# Mutating an antibody against a DUF2442 domain-containing protein

A binder at this site must satisfy exposed carboxylates while also covering nearby hydrophobic side chains, across a surface of strands, loops and helices. The target is a DUF2442 domain-containing protein from Dyadobacter, and the binder is an antibody Fv. All structures and outcomes here are computed by a structural model and remain unverified by experiment.

Target sequence: MIDIADDLDRMILDSGLQIRHFGFARDLDLALFILTNKRVITRSLSSFPDLKKAEDYDLDQYRISEMGIHWPELDVDISLRGLLQEEKVLTK

Starting Fv: VH: QVQLKQSGAELVRPGASVKLSCKASGYGITFSLFNWLKKRPGQGLEWIARIFPFDGYIYYNENFKDKATLTAEKSSSNVYMQLSSLTSEDSAVYFCARQYYYYAYRFSGPIEVWGTGTTVTVSS VL: DIVMTQSQKFMSTSGGDRVSITCKTSQNVGDSVAWFQQKPGQSPKLLIYSASKRVTGVSDRFTGSGSGTEFIFTISYAQSEDLADYFCHQYYRRRQTFGAGTKLELK

This is the structural model for those sequences.
């Protein structure tokens, strides 16, 4: 039996939703998280100081997991659940 | 409620290996991060490693990466740590502990739920 | 590593007094600091997270404050059941670290 913490975790599990791609635009202070369902979550790049200060090449060196997105060389992890939870709060 | 039940005390010989278990029960464990920590008398806690059992992603403290190996068994809600090449310095109480991954940046919140602890004694 | 320093290894209370424990970090950790209580023979119990947020069910006698590199944990009216070891924890980086602890004892 799968143990699910709440409705958001169930939605992620049932849909197989994941981050597929990360993009950025420094001049617009934008971080873009493109999901497997083609929805895009946008954030201020400045919200992630270790990403903002990194070189463009290092920002492209990420790995995807079911938890989210990881930059091993930058010691940064960003949670898909966390992004979705914050989006829900911000859009209400 | 989430509970973490750890395996019983171990008395082992130098040079041997031991596998510690941590069984999780309750709600919300599928998307939880599980840590292993070491506590010796008179010293602060040392973080060993963390595993996300759903996809098997592990991050090790470099001081322990040649000492500890984490695995998980999703079907039984068990998390394991094998300690190899044991010495007297490995004698300690070892905790497993659950950590949420609710926050976007940095992934995790604090370590929240702790196991009962497993005492490992390496005979001299 | 981010070093978490609790300068007081021991603190004494005669009951009913205010006790404050400081945790200094070697790097800015924002508000990603938690405080734990551990009684002898027991597992640690989370009291405070995000520097100042109290876990549901934890007495309002326990408070936390601070940000960046200095954090304070306070018990407003210390009671006998509060006799325990208290330590801070940072979860700002993957490589998590802990304070060495402060033992609250009866005077």
């Amino acid at each position: 039996m799968i143990d699910i913490a709440d409705d958001l975790d169930r939605m992620i599990l049932d849909s197989g939703l994941q981050i597929r791609h990360f993009g950025f635009a420094r001049d617009l202070d934008l971080a873009l998280f493109i999901l497997t369902n083609k929805r895009v979550i946008t954030r201020s790049l400045s919200s992630f100081p270790d990403l903002k200060k990194a070189e463009d090449y290092d920002l492209d060196q990420y790995r995807i997991s079911e938890m989210g997105i990881h930059w091993p060389e930058l010691d940064v992890d960003i949670s898909l659940r966390g992004l979705l939870q914050e989006e829900k709060v911000l859009t209400k | 409620q989430v509970q973490l039940k750890q395996s019983g005390a171990e008395l082992v010989r130098p040079g041997a290996s031991v596998k510690l278990s941590c069984k999780a029960s309750g709600y919300g464990i599928t998307f939880s991060l599980f840590n292993w920590l070491k506590k010796r008398p008179g010293q602060g806690l040392e973080w060993i490693a963390r595993i996300f059992p759903f996809d098997g992603y592990i991050y090790y403290n470099e001081n322990f990466k040649d000492k500890a190996t984490l695995t998980a068994e999703k079907s039984s809600s068990n998390v394991y740590m094998q300690l190899s090449s044991l010495t007297s310095e490995d004698s300690a109480v070892y905790f497993c502990a659950r950590q949420y991954y609710y926050y976007a940046y940095r992934f995790s919140g604090p370590i929240e739920v702790w196991g009962t602890g497993t005492t490992v004694t390496v005979s001299s | 590593d981010i070093v978490m320093t609790q300068s007081q290894k021991f603190m004494s209370t005669s009951g009913g007094d205010r006790v404050s424990i400081t945790c200094k970090t070697s790097q800015n950790v924002g508000d990603s600091v938690a405080w734990f209580q551990q009684k002898p023979g027991q597992s640690p119990k989370l009291l405070i997270y995000s520097a100042s947020k109290r876990v549901t069910g934890v007495s309002d006698r326990f408070t936390g404050s601070g940000s960046g590199t200095e954090f304070i944990f306070t018990i407003s009216y210390a009671q006998s059941e509060d006799l325990a070891d208290y330590f801070c924890h940072q979860y700002y980086r993957r490589r998590q670290t802990f304070g060495a602890g402060t033992k609250l004892e009866l005077k």

Numbering runs sequentially along each chain rather than by an antibody scheme. Each mutant is made from, and compared with, the template, meaning the best design so far.

## CDR-H3, CDR-L3 and the target's aspartates

The first mutant combines heavy-chain Y102N with light-chain R94G. The tyrosine rests against target R81, while the arginine forms salt bridges with target D75 and D77. The pair is predicted to harm binding, and no reliable pose emerges. Glycine offers the aspartates no side-chain partner, a plausible cost, though either mutation could be responsible.

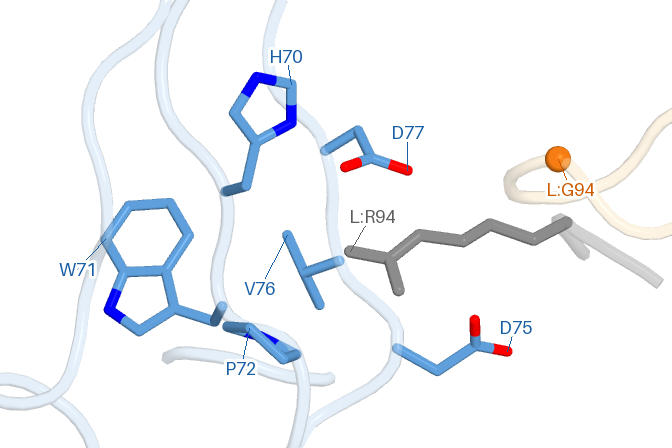
Light-chain R94G is overlaid on the template's pose near target D75 and D77, with the old side chain gray, the new residue orange and the target blue. In every panel, a dashed line is a polar contact in that particular model; some don't hold up in repeat predictions, and the text doesn't count them.

Heavy-chain Y105L comes with light-chain Y92L and R93S. Heavy-chain Y105 lies against target F48, P49 and V76 and hydrogen-bonds to D50. That aspartate also pairs with light-chain R93 and is grazed by light-chain Y92. Predicted binding deteriorates sharply, and the model cannot place the mutant confidently. Stripping several partners from target D50 at once may be the reason.

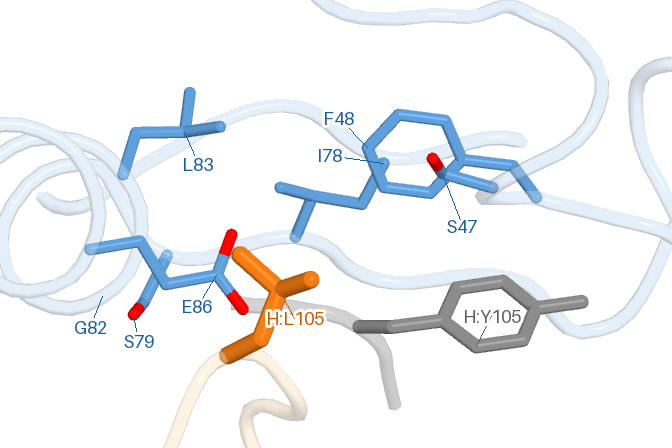
Heavy-chain Y105L is shown with target F48, I78 and L83.

Heavy-chain F52L and Y105F alter the ring covering target M67 and remove the hydroxyl near target D50. By the model's reckoning, this is a weaker binder than the template. Its pose is uncertain, so a role for the hydroxyl is only a suggestion.

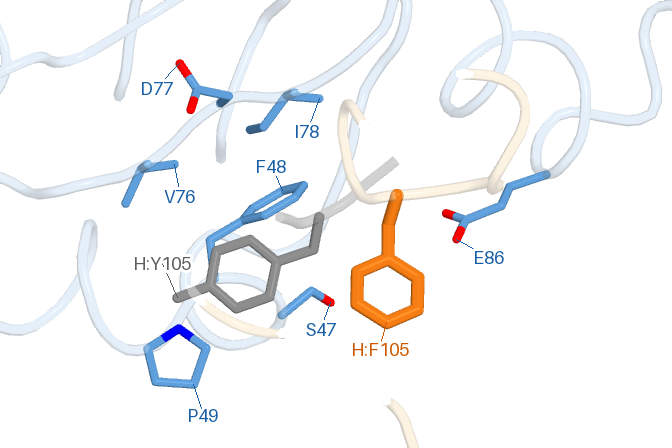
Heavy-chain Y105F is shown with target F48, P49 and V76.

Heavy-chain F52L, at target M67, next joins light-chain R93V and R94K, which replace the arginines paired with target D50, D75 and D77. The computed verdict is a loss, again without a dependable pose. Valine cannot form a salt bridge and lysine has fewer hydrogen-bond donors than arginine, but the effects cannot be separated.

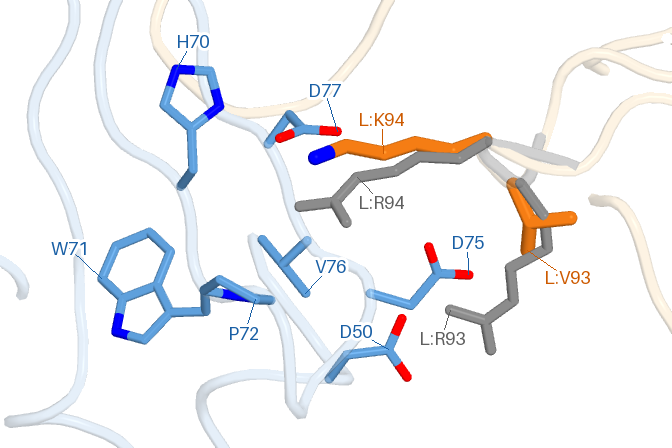
Light-chain R94K and R93V are overlaid on the template's pose beside target D50, D75 and D77.

## The CDR-H1 edge and the central strands

Heavy-chain G26R replaces a glycine that only brushes target D3. In the model, the Fv is about as sticky toward the target as before. The arginine finds no lasting partner, which probably explains why its charge adds nothing, and the template stands.

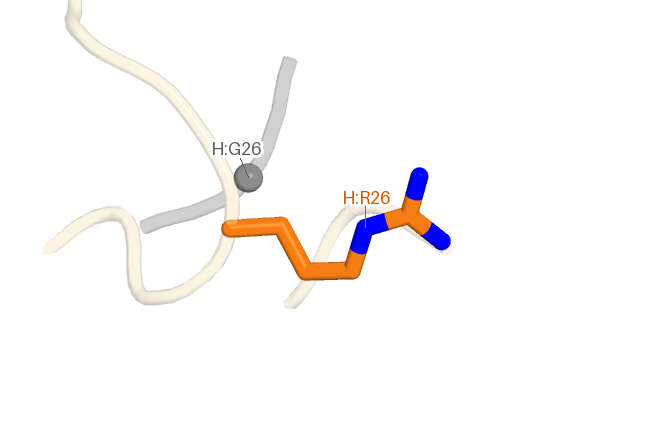
Heavy-chain G26R is shown with no target residue close enough to draw.

Light-chain R94N, on its own, changes the residue that bridges to target D75 and D77 and hydrogen-bonds to the V76 backbone. The mutation is predicted to benefit binding, and this mutant becomes the template. Asparagine hydrogen-bonds to both aspartates, and heavy-chain Y100 gains a hydrogen bond to target R81. A short, neutral amide may satisfy this acidic pair with less crowding than a long, charged side chain.

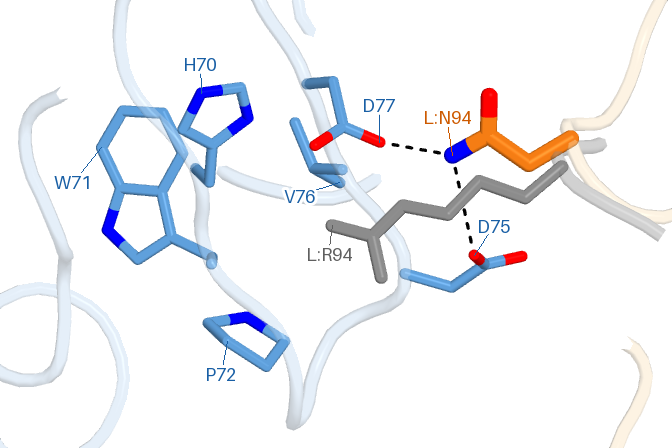
Light-chain R94N is shown with target D75, V76 and D77.

Heavy-chain Y101Q, A104F and F107A redistribute the rings of CDR-H3. Heavy-chain Y101 contacts target M67, S79 and R81, and heavy-chain F107 covers target M67, D77 and S79. Heavy-chain A104 sits against target G82 and L83, with backbone hydrogen bonds to S79 and E86.

Modelled binding worsens. The new phenylalanine reaches target F48, but the glutamine only grazes target R81, the new alanine holds no steady contact, and heavy-chain Y100 loses its bond to target R81. Extra packing at one spot apparently fails to repay the loss of two rings over the strands.

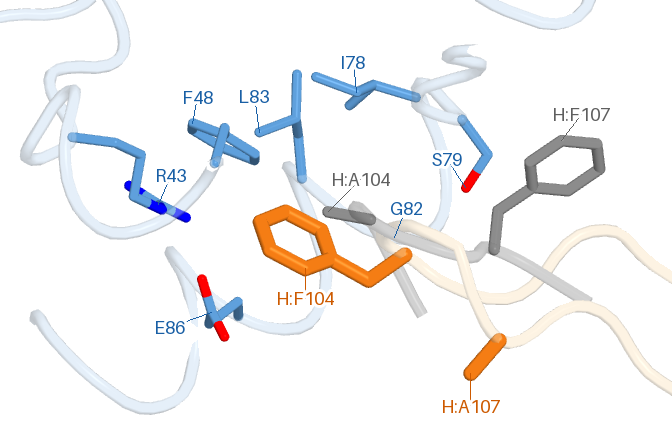
Heavy-chain A104F and F107A are shown with target F48, S79, G82 and L83.

## CDR-H2 and its neighboring loops

Heavy-chain Y27D, D55R and Y57D replace a tyrosine on target I4, an aspartate that hydrogen-bonds to target S65 and the E66 backbone, and a tyrosine on target H70. The model rates this a far weaker binder than the template and finds no trustworthy pose. Arginine might seem suited to target E66, yet it cannot accept hydrogen bonds as aspartate does. Two rings also give way to carboxylates on an acidic surface, so several causes are possible.

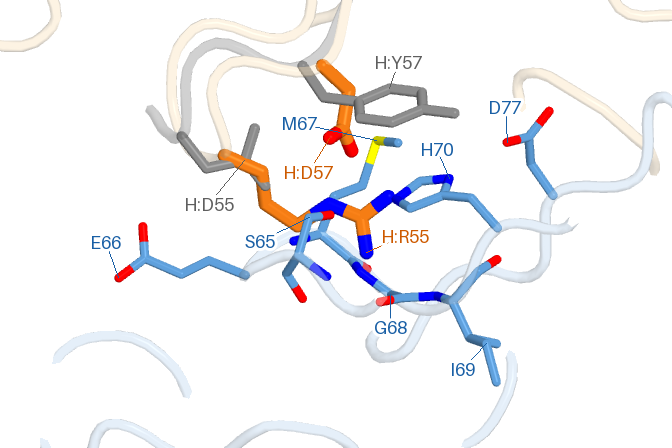
Heavy-chain D55R and Y57D are overlaid on the template's pose near target S65, E66 and H70.

Heavy-chain G28T adds a side chain where glycine skims target D3, I4 and A5. The predicted result is a loss. Threonine still only skims target D3 and I4, so the contacts explain little; its branching next to the backbone may suit the loop poorly.

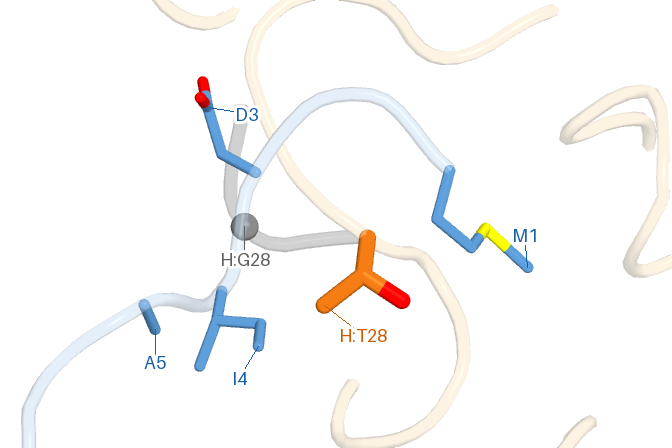
Heavy-chain G28T is shown with target D3, I4 and A5.

Heavy-chain F52L and Y59W change the ring on target M67 and a tyrosine hydrogen-bonded to target D75. The pair makes the Fv stickier in the model, and both mutations enter the template. Leucine keeps the target M67 contact, while tryptophan lies against target H70 and D77 and hydrogen-bonds to the latter. Heavy-chain F54 loses touch with target L13. The indole's broad face and NH donor are a plausible source of the gain, though neither mutation is tested alone.

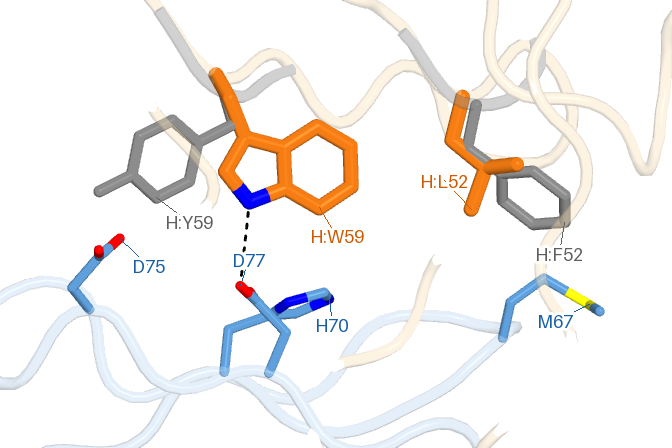
Heavy-chain Y59W and F52L are shown with target M67, H70, D75 and D77.

Heavy-chain F54Y, Y100L and Y102P come together. Heavy-chain F54 rests on target E66 and M67, heavy-chain Y100 touches target A5 and hydrogen-bonds to D9 and R81, and heavy-chain Y102 grazes target R81, G82 and Q85. The combination is predicted to help binding, and all three are carried forward.

The new tyrosine reaches target L13, whereas the leucine has no steady contact and the proline remains peripheral. Heavy-chain R106 regains backbone pairing with target D77 and heavy-chain F107 extends onto target H70 and I78, although heavy-chain Y103 loses a backbone bond to target S79. CDR-H3 may be better seated, but no single mutation can take the credit.

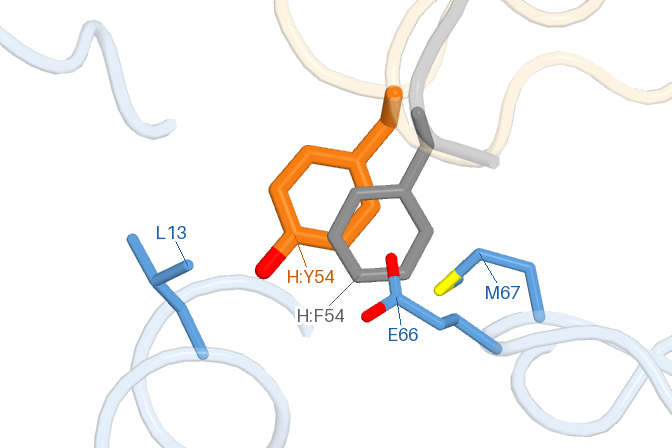
Heavy-chain F54Y is shown with target L13, E66 and M67.

## CDR-H1 and the rings near the strands

Heavy-chain I29S, T30A and E112D affect residues with little direct contact: only the threonine brushes target I2 and D3. Predicted binding declines. None of the replacements engages the target steadily, and heavy-chain A104 loses its backbone bond to target E86, which suggests an indirect effect on loop shape.

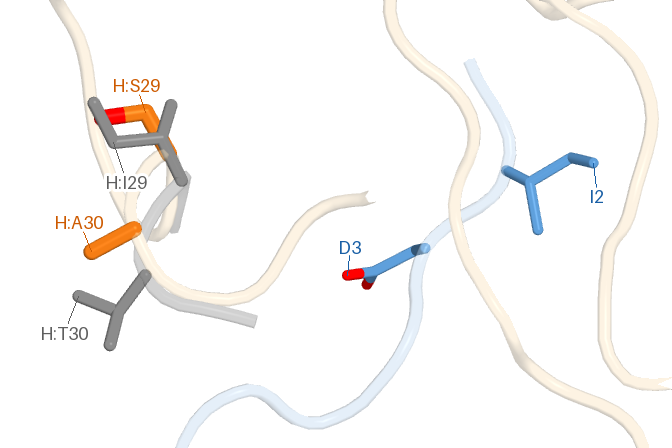
Heavy-chain T30A and I29S are shown with target I2 and D3.

Heavy-chain Y57F removes just the hydroxyl from the ring on target H70. By the model's estimate, the mutant binds far more weakly than the template. The ring contact survives, but heavy-chain Y101 leaves target R81, and heavy-chain A104 and R106 lose their backbone bonds to target E86 and D77, respectively. The hydroxyl has no evident hydrogen bond to the target, so local contacts do not explain so large an effect.

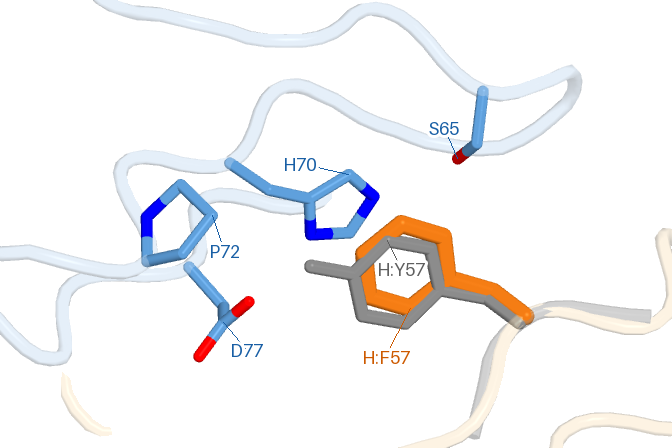
Heavy-chain Y57F is shown with target S65, H70 and D77.

Heavy-chain Y101W enlarges the ring on target S79 and R81, alongside heavy-chain I29S and E112D at positions without steady contacts. The computed outcome is a loss. Tryptophan spreads across target M67, H70, D77, I78 and S79, and heavy-chain K74 pairs with target E66. However, heavy-chain F31 shifts from target L13 to R81, heavy-chain F107 leaves target H70, and heavy-chain R106 loses its backbone pairing with target D77. The indole may displace its neighbors, though the accompanying mutations could also be responsible.

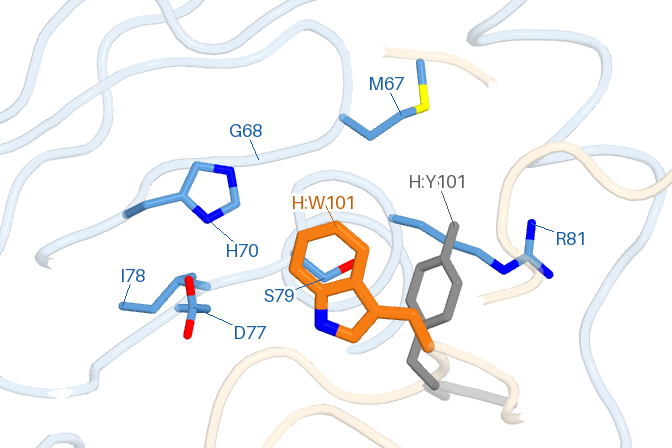
Heavy-chain Y101W is shown with target M67, H70, D77, I78 and S79.

Heavy-chain I29S alone replaces an isoleucine with no steady target contact. It leaves the modelled Fv less sticky. Serine just reaches target D3 and heavy-chain K74 pairs with target E66, but heavy-chain Y101 comes off target S79. The isoleucine may support CDR-H1 from within, and its removal could contribute to both earlier losses involving this mutation.

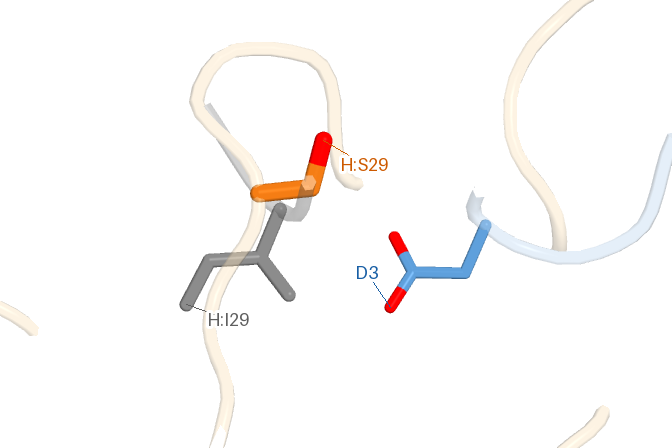
Heavy-chain I29S is shown with target D3.

Heavy-chain G28L places a hydrophobic side chain where glycine grazes target D3 and A5. The mutation is predicted to matter little for binding and is not retained. Leucine contacts target I2 and D3 and makes a backbone hydrogen bond to D3. Bulk alone therefore seems not to explain the threonine result, and extra contact at this edge appears to earn little.

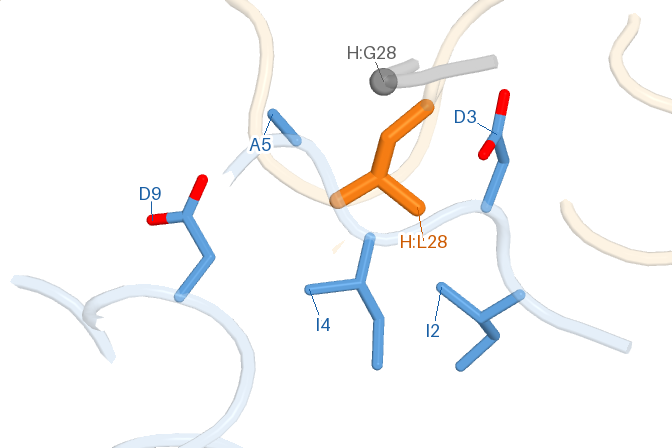
Heavy-chain G28L is shown with target I2, D3 and A5.

## The resulting interface

The best design carries light-chain R94N and heavy-chain F52L, F54Y, Y59W, Y100L and Y102P. It is predicted to bind far better than the starting Fv, with moderate confidence in the modelled interface.

Its sequence: VH: QVQLKQSGAELVRPGASVKLSCKASGYGITFSLFNWLKKRPGQGLEWIARILPYDGYIWYNENFKDKATLTAEKSSSNVYMQLSSLTSEDSAVYFCARQLYPYAYRFSGPIEVWGTGTTVTVSS VL: DIVMTQSQKFMSTSGGDRVSITCKTSQNVGDSVAWFQQKPGQSPKLLIYSASKRVTGVSDRFTGSGSGTEFIFTISYAQSEDLADYFCHQYYRNRQTFGAGTKLELK

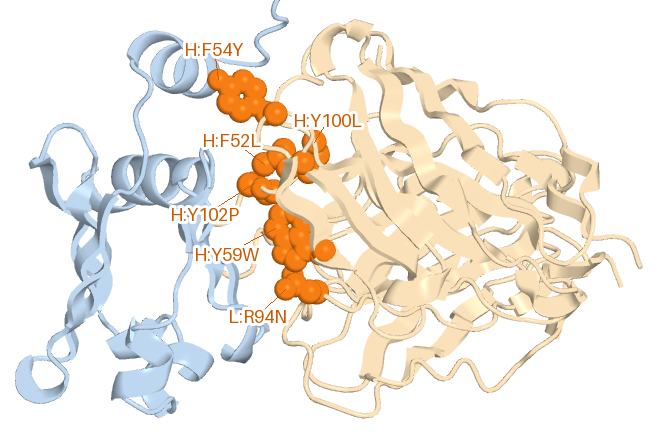
The whole complex shows the target in pale blue and the binder in pale orange, with side chains that differ from the start as orange spheres.

The predictions favor a CDR-H3 whose backbone pairs with target D77 and S79 through heavy-chain R106 and A104, flanked by rings at heavy-chain Y101, Y105 and F107. Around target L13 and M67, they favor hydrophobic cover from heavy-chain F31, L52 and Y54, with heavy-chain D55 hydrogen-bonding to the adjoining backbone. Target D50 keeps two arginine partners, heavy-chain R106 and light-chain R93. The D75 and D77 pair instead appears to suit neutral donors: light-chain N94 and, less certainly, heavy-chain W59.

The model argues for keeping tyrosine at heavy-chain 57, isoleucine at heavy-chain 29, and no threonine at heavy-chain 28. It disfavors removing several rings or target D50 partners together, and gives no reward for the charge or bulk added at the CDR-H1 edge.